# Nanobody mutations against a Sinomicrobium THUMP domain-containing protein

The target was a THUMP domain-containing protein from Sinomicrobium, possibly a single domain of it.

Target sequence: MLRYLKFLIRSTNQHGIHSPFVYVYVTRGLYRGRKYKGPKHRRILFRTMAYFKSKSIHIADLSDNNLCDALRKYFPGISVKPEGVSDISCYNKPLRPDEVSRFLNETIFKDDHILVLEKIHETPASEDAWQIVKKNTKVTVTVDLFYLGLVFFRKGQVREDFVIRP

Starting nanobody (both chains numbered sequentially): QVQLQESGGGLVQAGGSLRLSCAASGSLSKNDSLGWYRQAPGKEREFVATIFEDGPTNYADSVKGRFTISRDNAKNTVYLQMNSLKPEDTAVYYCAVWRPGRYGSARGKYYWGQGTQVTVSS

Predicted structure:
Amino acid sequence: MLRYLKFLIRSTNQHGIHSPFVYVYVTRGLYRGRKYKGPKHRRILFRTMAYFKSKSIHIADLSDNNLCDALRKYFPGISVKPEGVSDISCYNKPLRPDEVSRFLNETIFKDDHILVLEKIHETPASEDAWQIVKKNTKVTVTVDLFYLGLVFFRKGQVREDFVIRP
Amino acid sequence: QVQLQESGGGLVQAGGSLRLSCAASGSLSKNDSLGWYRQAPGKEREFVATIFEDGPTNYADSVKGRFTISRDNAKNTVYLQMNSLKPEDTAVYYCAVWRPGRYGSARGKYYWGQGTQVTVSS
């Protein structure tokens, strides 16, 4: 509750965005995306996948039956692949700073890869992990949507961190 | 691909005006977003102005009210009108075009110009 109120104060809608890449994602993908069912962090994930037309996904915790069932329902053609070779990664595990740092440092991310970290503001540890992500040298753009964080590795794009109302 | 060439830079006294032009080698689309960035010596490249594909504009706080971005799709050109110039505006100014991909913005690409020098003397 208090964390969400503090987030709202820091956040913007599309009118505060100056990156065309992020602006179009927010206006077309996030705000005008298909309505999915489930928790907010999953609905945002699915809108993101639909907007970017993801064909493959890495799932950090494959025992998450709710995610796997929803993917079969909403994305029946999606291929599940290892990290580093998928279009998008869903880090659906508790965010621990040391584990997230290791994942970022040990994974080779292609330029157009999208990393999604779920529940980035849920605990002090997840907050710390999110700060580590924003400082990592491989990362060019981050989008903080409160319920999840989007991480981009796009070369040739100005390094920026955005806080966007979901 | 899109090749960009900036022009209109130069030396101007504080309080003066300059108009930068950026010519694109290919046709600009209404779906393209256009921007200007600048880089002063020893500093990182910073955002100046953007005109988004659906028409809205955004400006860095330091230039709001003084700079205006515009586009002329018939001439394949983007402009930056710079008024009330300050010595702090001295930098190399870069034109940027962001073009979305066929299947959405995940495949969109930035194209950059070579830059044009703007020097504002006190």

All structures were computer models, and every binding outcome was predicted from them rather than measured.

## 1. Y103M

Binder Tyr103, in CDR3, packed against target Lys53. The binder with Y103M was predicted to bind about as avidly as the current lead, the starting nanobody, which was retained. Methionine only grazed Lys53, and binder Ser105 lost contact with target Val24. The aromatic ring apparently contributed little here.

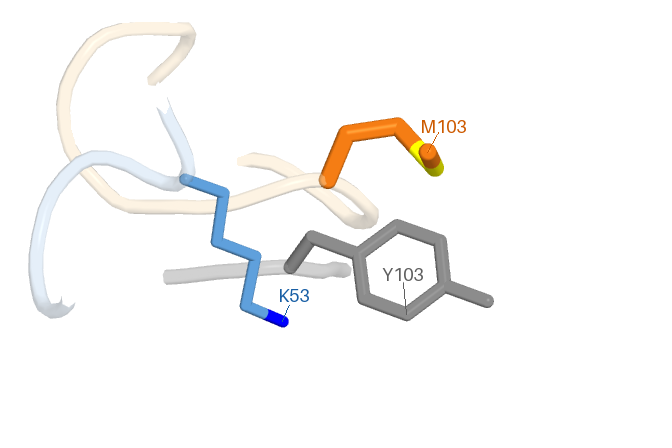
Y103M beside target Lys53, with the old side chain gray, the new one orange and target residues blue. Throughout, dashed lines are the polar contacts of just the one model drawn; a bond that most other predictions lack is treated as absent in the text.

## 2. F52S

Binder Phe52, in CDR2, lay against target His18, Pro20 and Tyr23. With F52S, predicted binding moved downward. Serine made no steady contact, and its neighbors suffered too: binder Thr50 left target Pro20, binder Glu53 lost its salt bridge to target Arg28, and binder Asp54 lost its hydrogen bond to target Tyr23. A small polar side chain probably could not replace a ring nestled among other rings.

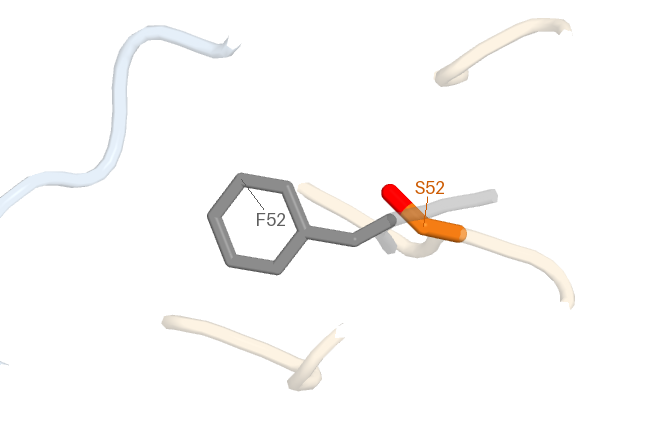
F52S, with the old binder laid onto the new pose and no target residue close enough to draw.

## 3. S33N and F52S

This design combined F52S with a mutation of binder Ser33, a CDR1 residue touching target Pro20. For the double variant, predicted affinity declined sharply, and no reliable pose emerged. The loss exceeded that from F52S alone, suggesting that the larger asparagine fitted poorly beside Pro20, at least without the binder's Phe52 ring.

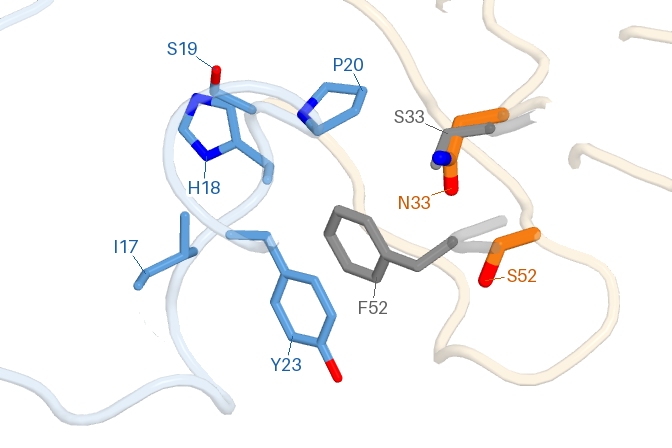
S33N and F52S with target Ile17, His18, Ser19, Pro20 and Tyr23.

## 4. W98L

Binder Trp98, in CDR3, covered target Pro20, Phe21 and Val24. The W98L binder was expected to bind more avidly than the current lead, and replaced it.

Leucine touched only Pro20, and the pose shifted. In the binder framework, Tyr37 gained a hydrogen bond to target Glu160, Glu44 a salt bridge to target Arg159, and Arg45 packing against target Val158. The CDR2 contacts of Thr50 with target Pro20, Glu53 with target Arg28 and Asp54 with target Tyr23 were lost. Removing the bulky indole may have let the nanobody settle more favorably.

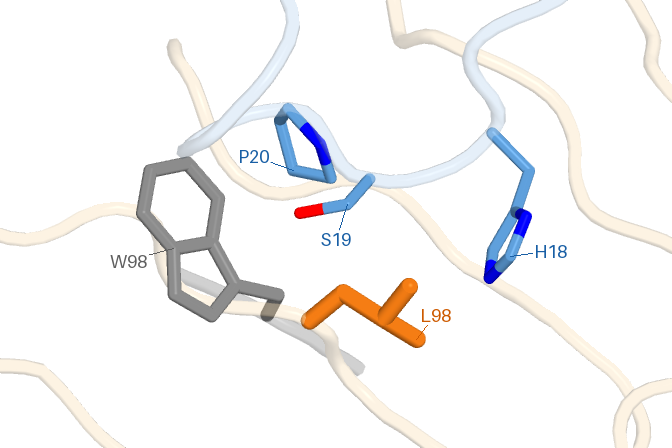
W98L with target His18, Ser19 and Pro20, the old binder laid onto the new pose.

## 5. S105P

In the W98L lead, CDR3 residue Ser105 only brushed target Phe21 and Phe52. With S105P, the direction of predicted binding was steeply downward, and the binder could not be placed with confidence. Such slight contacts did not explain the loss. Proline restricts the backbone and may have disfavored the loop shape in this particular lead.

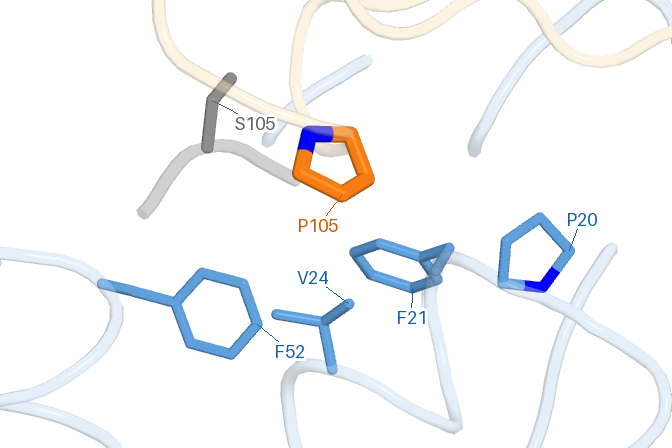
S105P laid onto the earlier pose, with target Pro20, Phe21, Val24 and Phe52.

## 6. R107N

Binder Arg107, in CDR3, formed salt bridges with target Asp111 and Asp112 and packed against the latter. For the R107N variant, computed affinity fell heavily, leaving no dependable pose. Short, neutral asparagine probably lacked both the reach and the charge to engage this acidic pair.

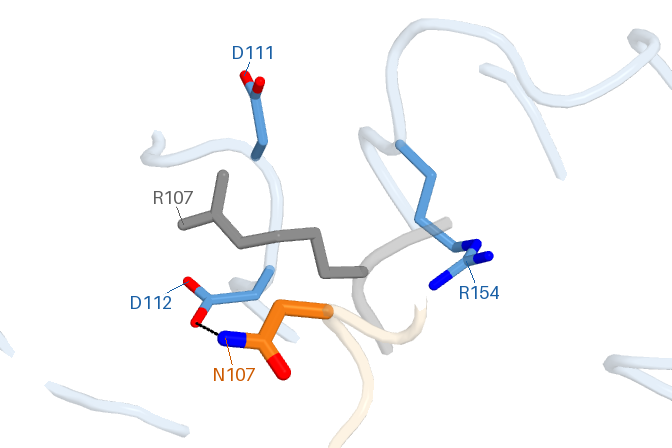
R107N with target Asp111, Asp112 and Arg154.

## 7. S105W

This mutation returned to binder Ser105 and its glancing contacts with target Phe21 and Phe52. The binder with S105W was predicted to bind far less avidly than the current lead, and its placement was uncertain. Despite the aromatic surroundings, there may have been too little room for tryptophan.

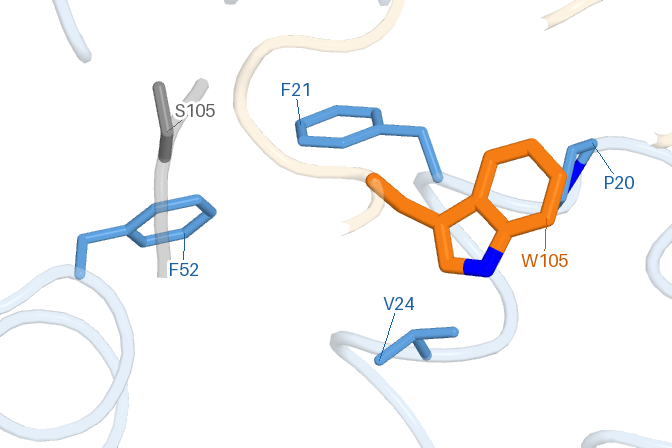
S105W laid onto the earlier pose, with target Pro20, Phe21, Val24 and Phe52.

## 8. T50F

Binder Thr50, in CDR2, packed against target His18 and hydrogen-bonded to its backbone. Predicted binding dropped steeply with T50F, and no convincing pose was found. Phenylalanine has no hydroxyl to supply that bond, and its ring probably crowded the target loop.

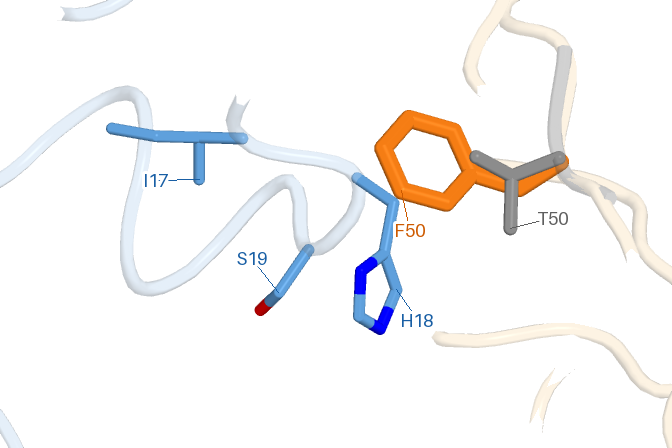
T50F laid onto the earlier pose, with target Ile17, His18 and Ser19.

## 9. R99H and A106M

Binder Arg99 and Ala106, both in CDR3, each made a backbone hydrogen bond to target Arg154. Ala106 also sat among target Phe21, Phe52, Asp112, Ile114 and Phe152. For the variant with R99H and A106M, predicted affinity declined greatly, without a credible pose. Methionine may have overfilled a pocket suited to a methyl group, or histidine may have disturbed the loop. Neither mutation was tested alone.

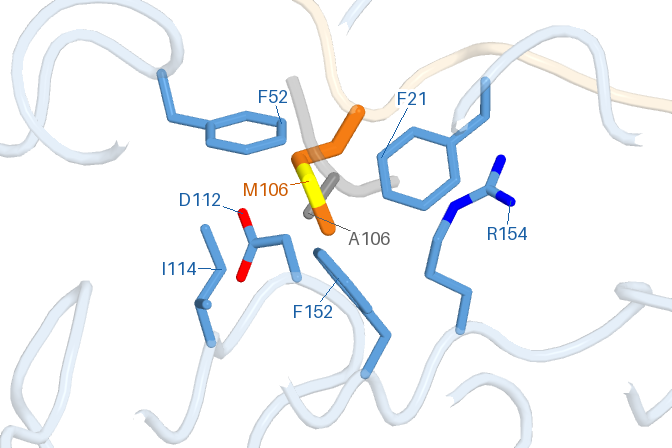
A106M with target Phe21, Phe52, Asp112, Ile114, Phe152 and Arg154.

## 10. N58R

Binder Asn58, in CDR2, hydrogen-bonded to the backbone of target His15 and packed against target His18. The N58R binder was expected to bind more avidly than the current lead and took its place, carrying W98L forward.

Arginine hydrogen-bonded to the backbone of target Gln14, His15 and Ile17, and packed along His15, Ile17 and His18. Its length and donor-rich guanidinium group probably suited the exposed carbonyls of this loop.

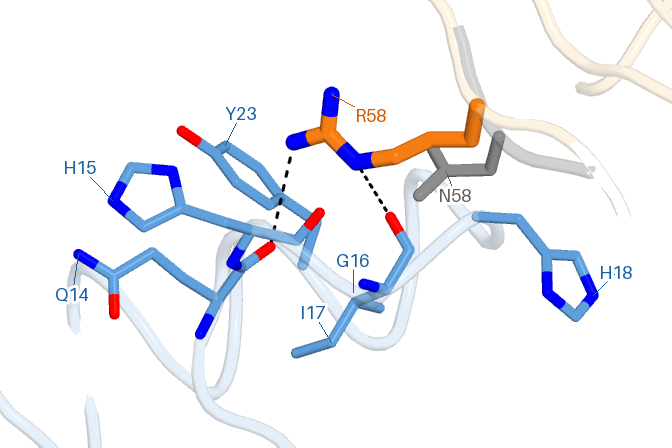
N58R with target Gln14, His15, Gly16, Ile17, His18 and Tyr23.

## 11. S105P

S105P was applied to the lead carrying W98L and N58R, where binder Ser105 still only skimmed target Phe21 and Phe52. Predicted binding went down.

Proline packed against target Val24. Binder Thr50 regained target Pro20, binder Leu98 reached target Phe21, and the salt bridge from binder Glu53 to target Arg28 returned. However, binder Tyr37 lost its bond to target Glu160, and binder Pro100 left target Pro20 and Phe21. The penalty was milder than in design 5, perhaps because Arg58 steadied the complex while CDR3 rearranged.

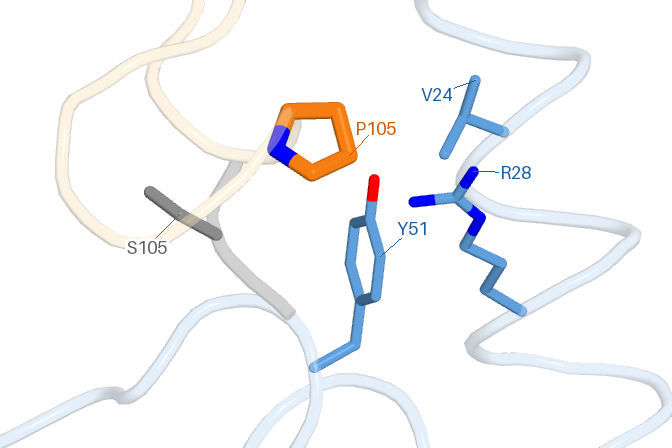
S105P with target Val24, Arg28 and Tyr51, the old binder laid onto the new pose.

## 12. P100F

Binder Pro100, in CDR3, packed against target Pro20 and Phe21 and made a backbone hydrogen bond to target Arg154. For the P100F variant, modeled affinity declined sharply.

Phenylalanine lay against target Val24 instead. The binder's Thr50, Glu53 and Leu98 gained the same contacts as in design 11, but its Tyr37 lost target Glu160, and its Tyr103 lost target Arg28 and Tyr51. Replacing a compact, rigid residue with a large one probably reshaped CDR3 unfavorably.

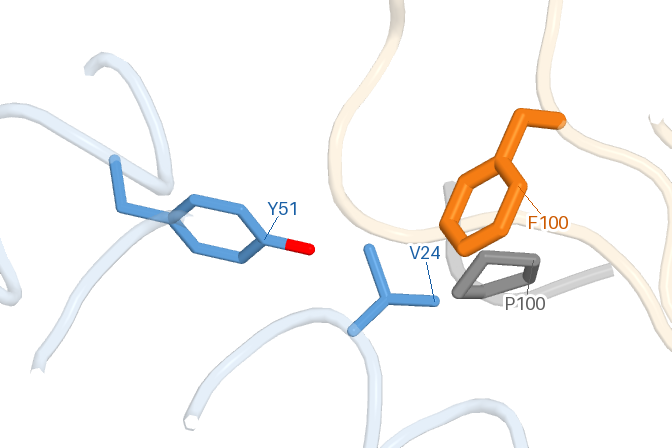
P100F with target Val24 and Tyr51, the old binder laid onto the new pose.

## 13. R58Y

Binder Arg58 lay along the target loop from Gln14 to His18, hydrogen-bonding to its backbone. The binder with R58Y was predicted to bind much less avidly than the current lead, and had no well-defined pose. Asparagine and arginine had both reached this backbone, whereas tyrosine's rigid ring probably could not present its hydroxyl suitably.

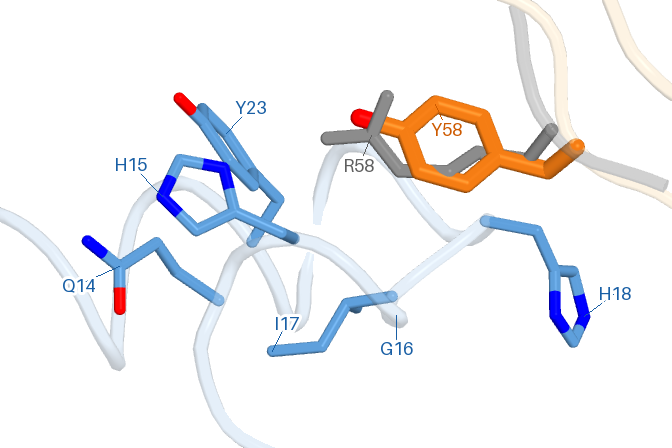
R58Y with target Gln14, His15, Gly16, Ile17, His18 and Tyr23.

## 14. L98F and Y110F

In CDR3, binder Leu98 touched target Pro20, and binder Tyr110 touched target Gln157. With L98F and Y110F together, predicted binding moved upward. This design became the current lead, keeping N58R.

Phe98 packed against target Pro20 and Phe21, while Phe110 kept Gln157 and added Pro20. Binder Glu53 recovered its salt bridge to target Arg28, binder Ser105 met target Val24, and binder Ala106 met target Tyr51. Binder Tyr37 lost target Glu160, and binder Pro100 lost Pro20 and Phe21.

Phenylalanine at 98 may have offered more coverage than leucine without tryptophan's bulk, and removing the hydroxyl at 110 may have eased nonpolar packing. Their separate contributions were not resolved.

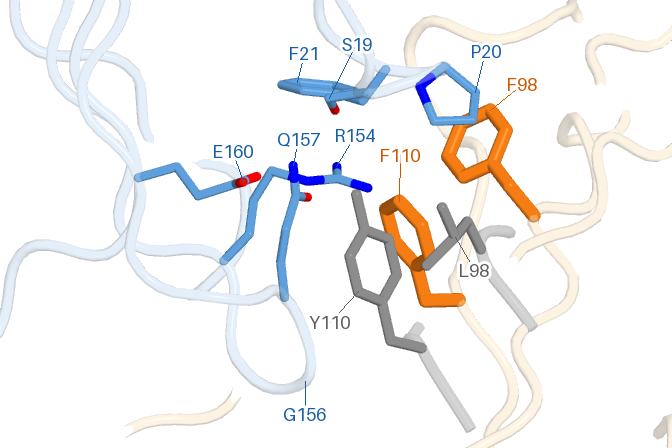
L98F and Y110F with target Ser19, Pro20, Phe21, Arg154, Gly156, Gln157 and Glu160.

## 15. S105P

In this lead, binder Ser105 packed against target Val24. For the S105P variant, predicted affinity held roughly steady, and the lead was unchanged. Proline kept the Val24 contact, although binder Arg107 lost a hydrogen bond to the backbone of target Phe52. Unlike in designs 5 and 11, the loop may already have had a shape that accepted proline.

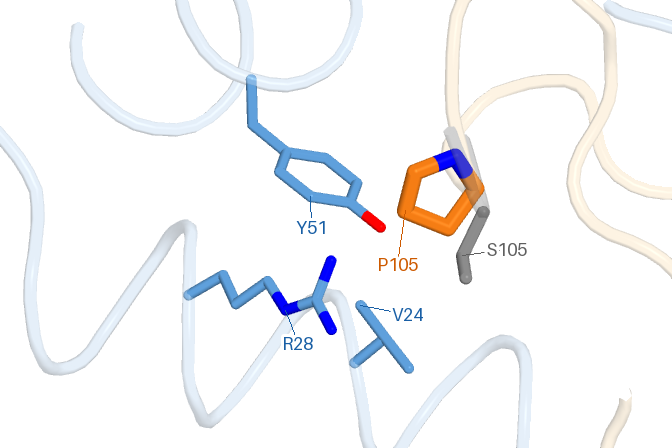
S105P with target Val24, Arg28 and Tyr51.

## Best design and the target's preferences

Design 14 was the best overall. It differed from the start by N58R, W98F and Y110F, was predicted to bind far better, and had a confidently modeled interface.

Final sequence: QVQLQESGGGLVQAGGSLRLSCAASGSLSKNDSLGWYRQAPGKEREFVATIFEDGPTRYADSVKGRFTISRDNAKNTVYLQMNSLKPEDTAVYYCAVFRPGRYGSARGKFYWGQGTQVTVSS

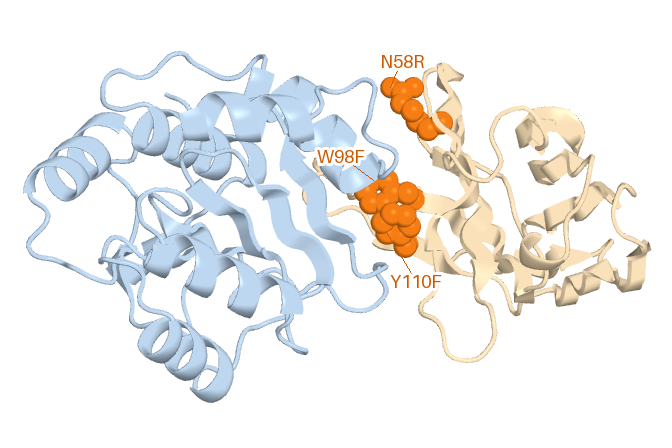
The final complex, with the target pale blue, the binder pale orange and side chains differing from the start as orange spheres.

The predictions favored nonpolar rings around target Pro20. Binder Phe52 covered it together with target His18 and Tyr23, while the pair Phe98 and Phe110 extended the packing to target Phe21 and Gln157. On the adjoining target loop, Gln14 to His18, they favored backbone hydrogen bonding from a long arginine at binder position 58 and a small threonine at 50.

Binder Arg107 was worth keeping, although its partner changed from the target's acidic pair to the backbone of target Phe52. Binder Glu53 paired with target Arg28, and framework Tyr37, Arg45 and Trp112 enclosed target Val158, though these positions were not mutated. Binder position 103 tolerated methionine in the starting design.

The predictions disfavored serine at binder position 52, asparagine at 107, and the aromatic replacements tried at 50, 58, 100 and 105. Binder Ser33, Arg99 and Ala106 seemed safest unchanged, on evidence from double mutants only. Proline at 105 was best avoided, since it was neutral or harmful depending on the surrounding mutations.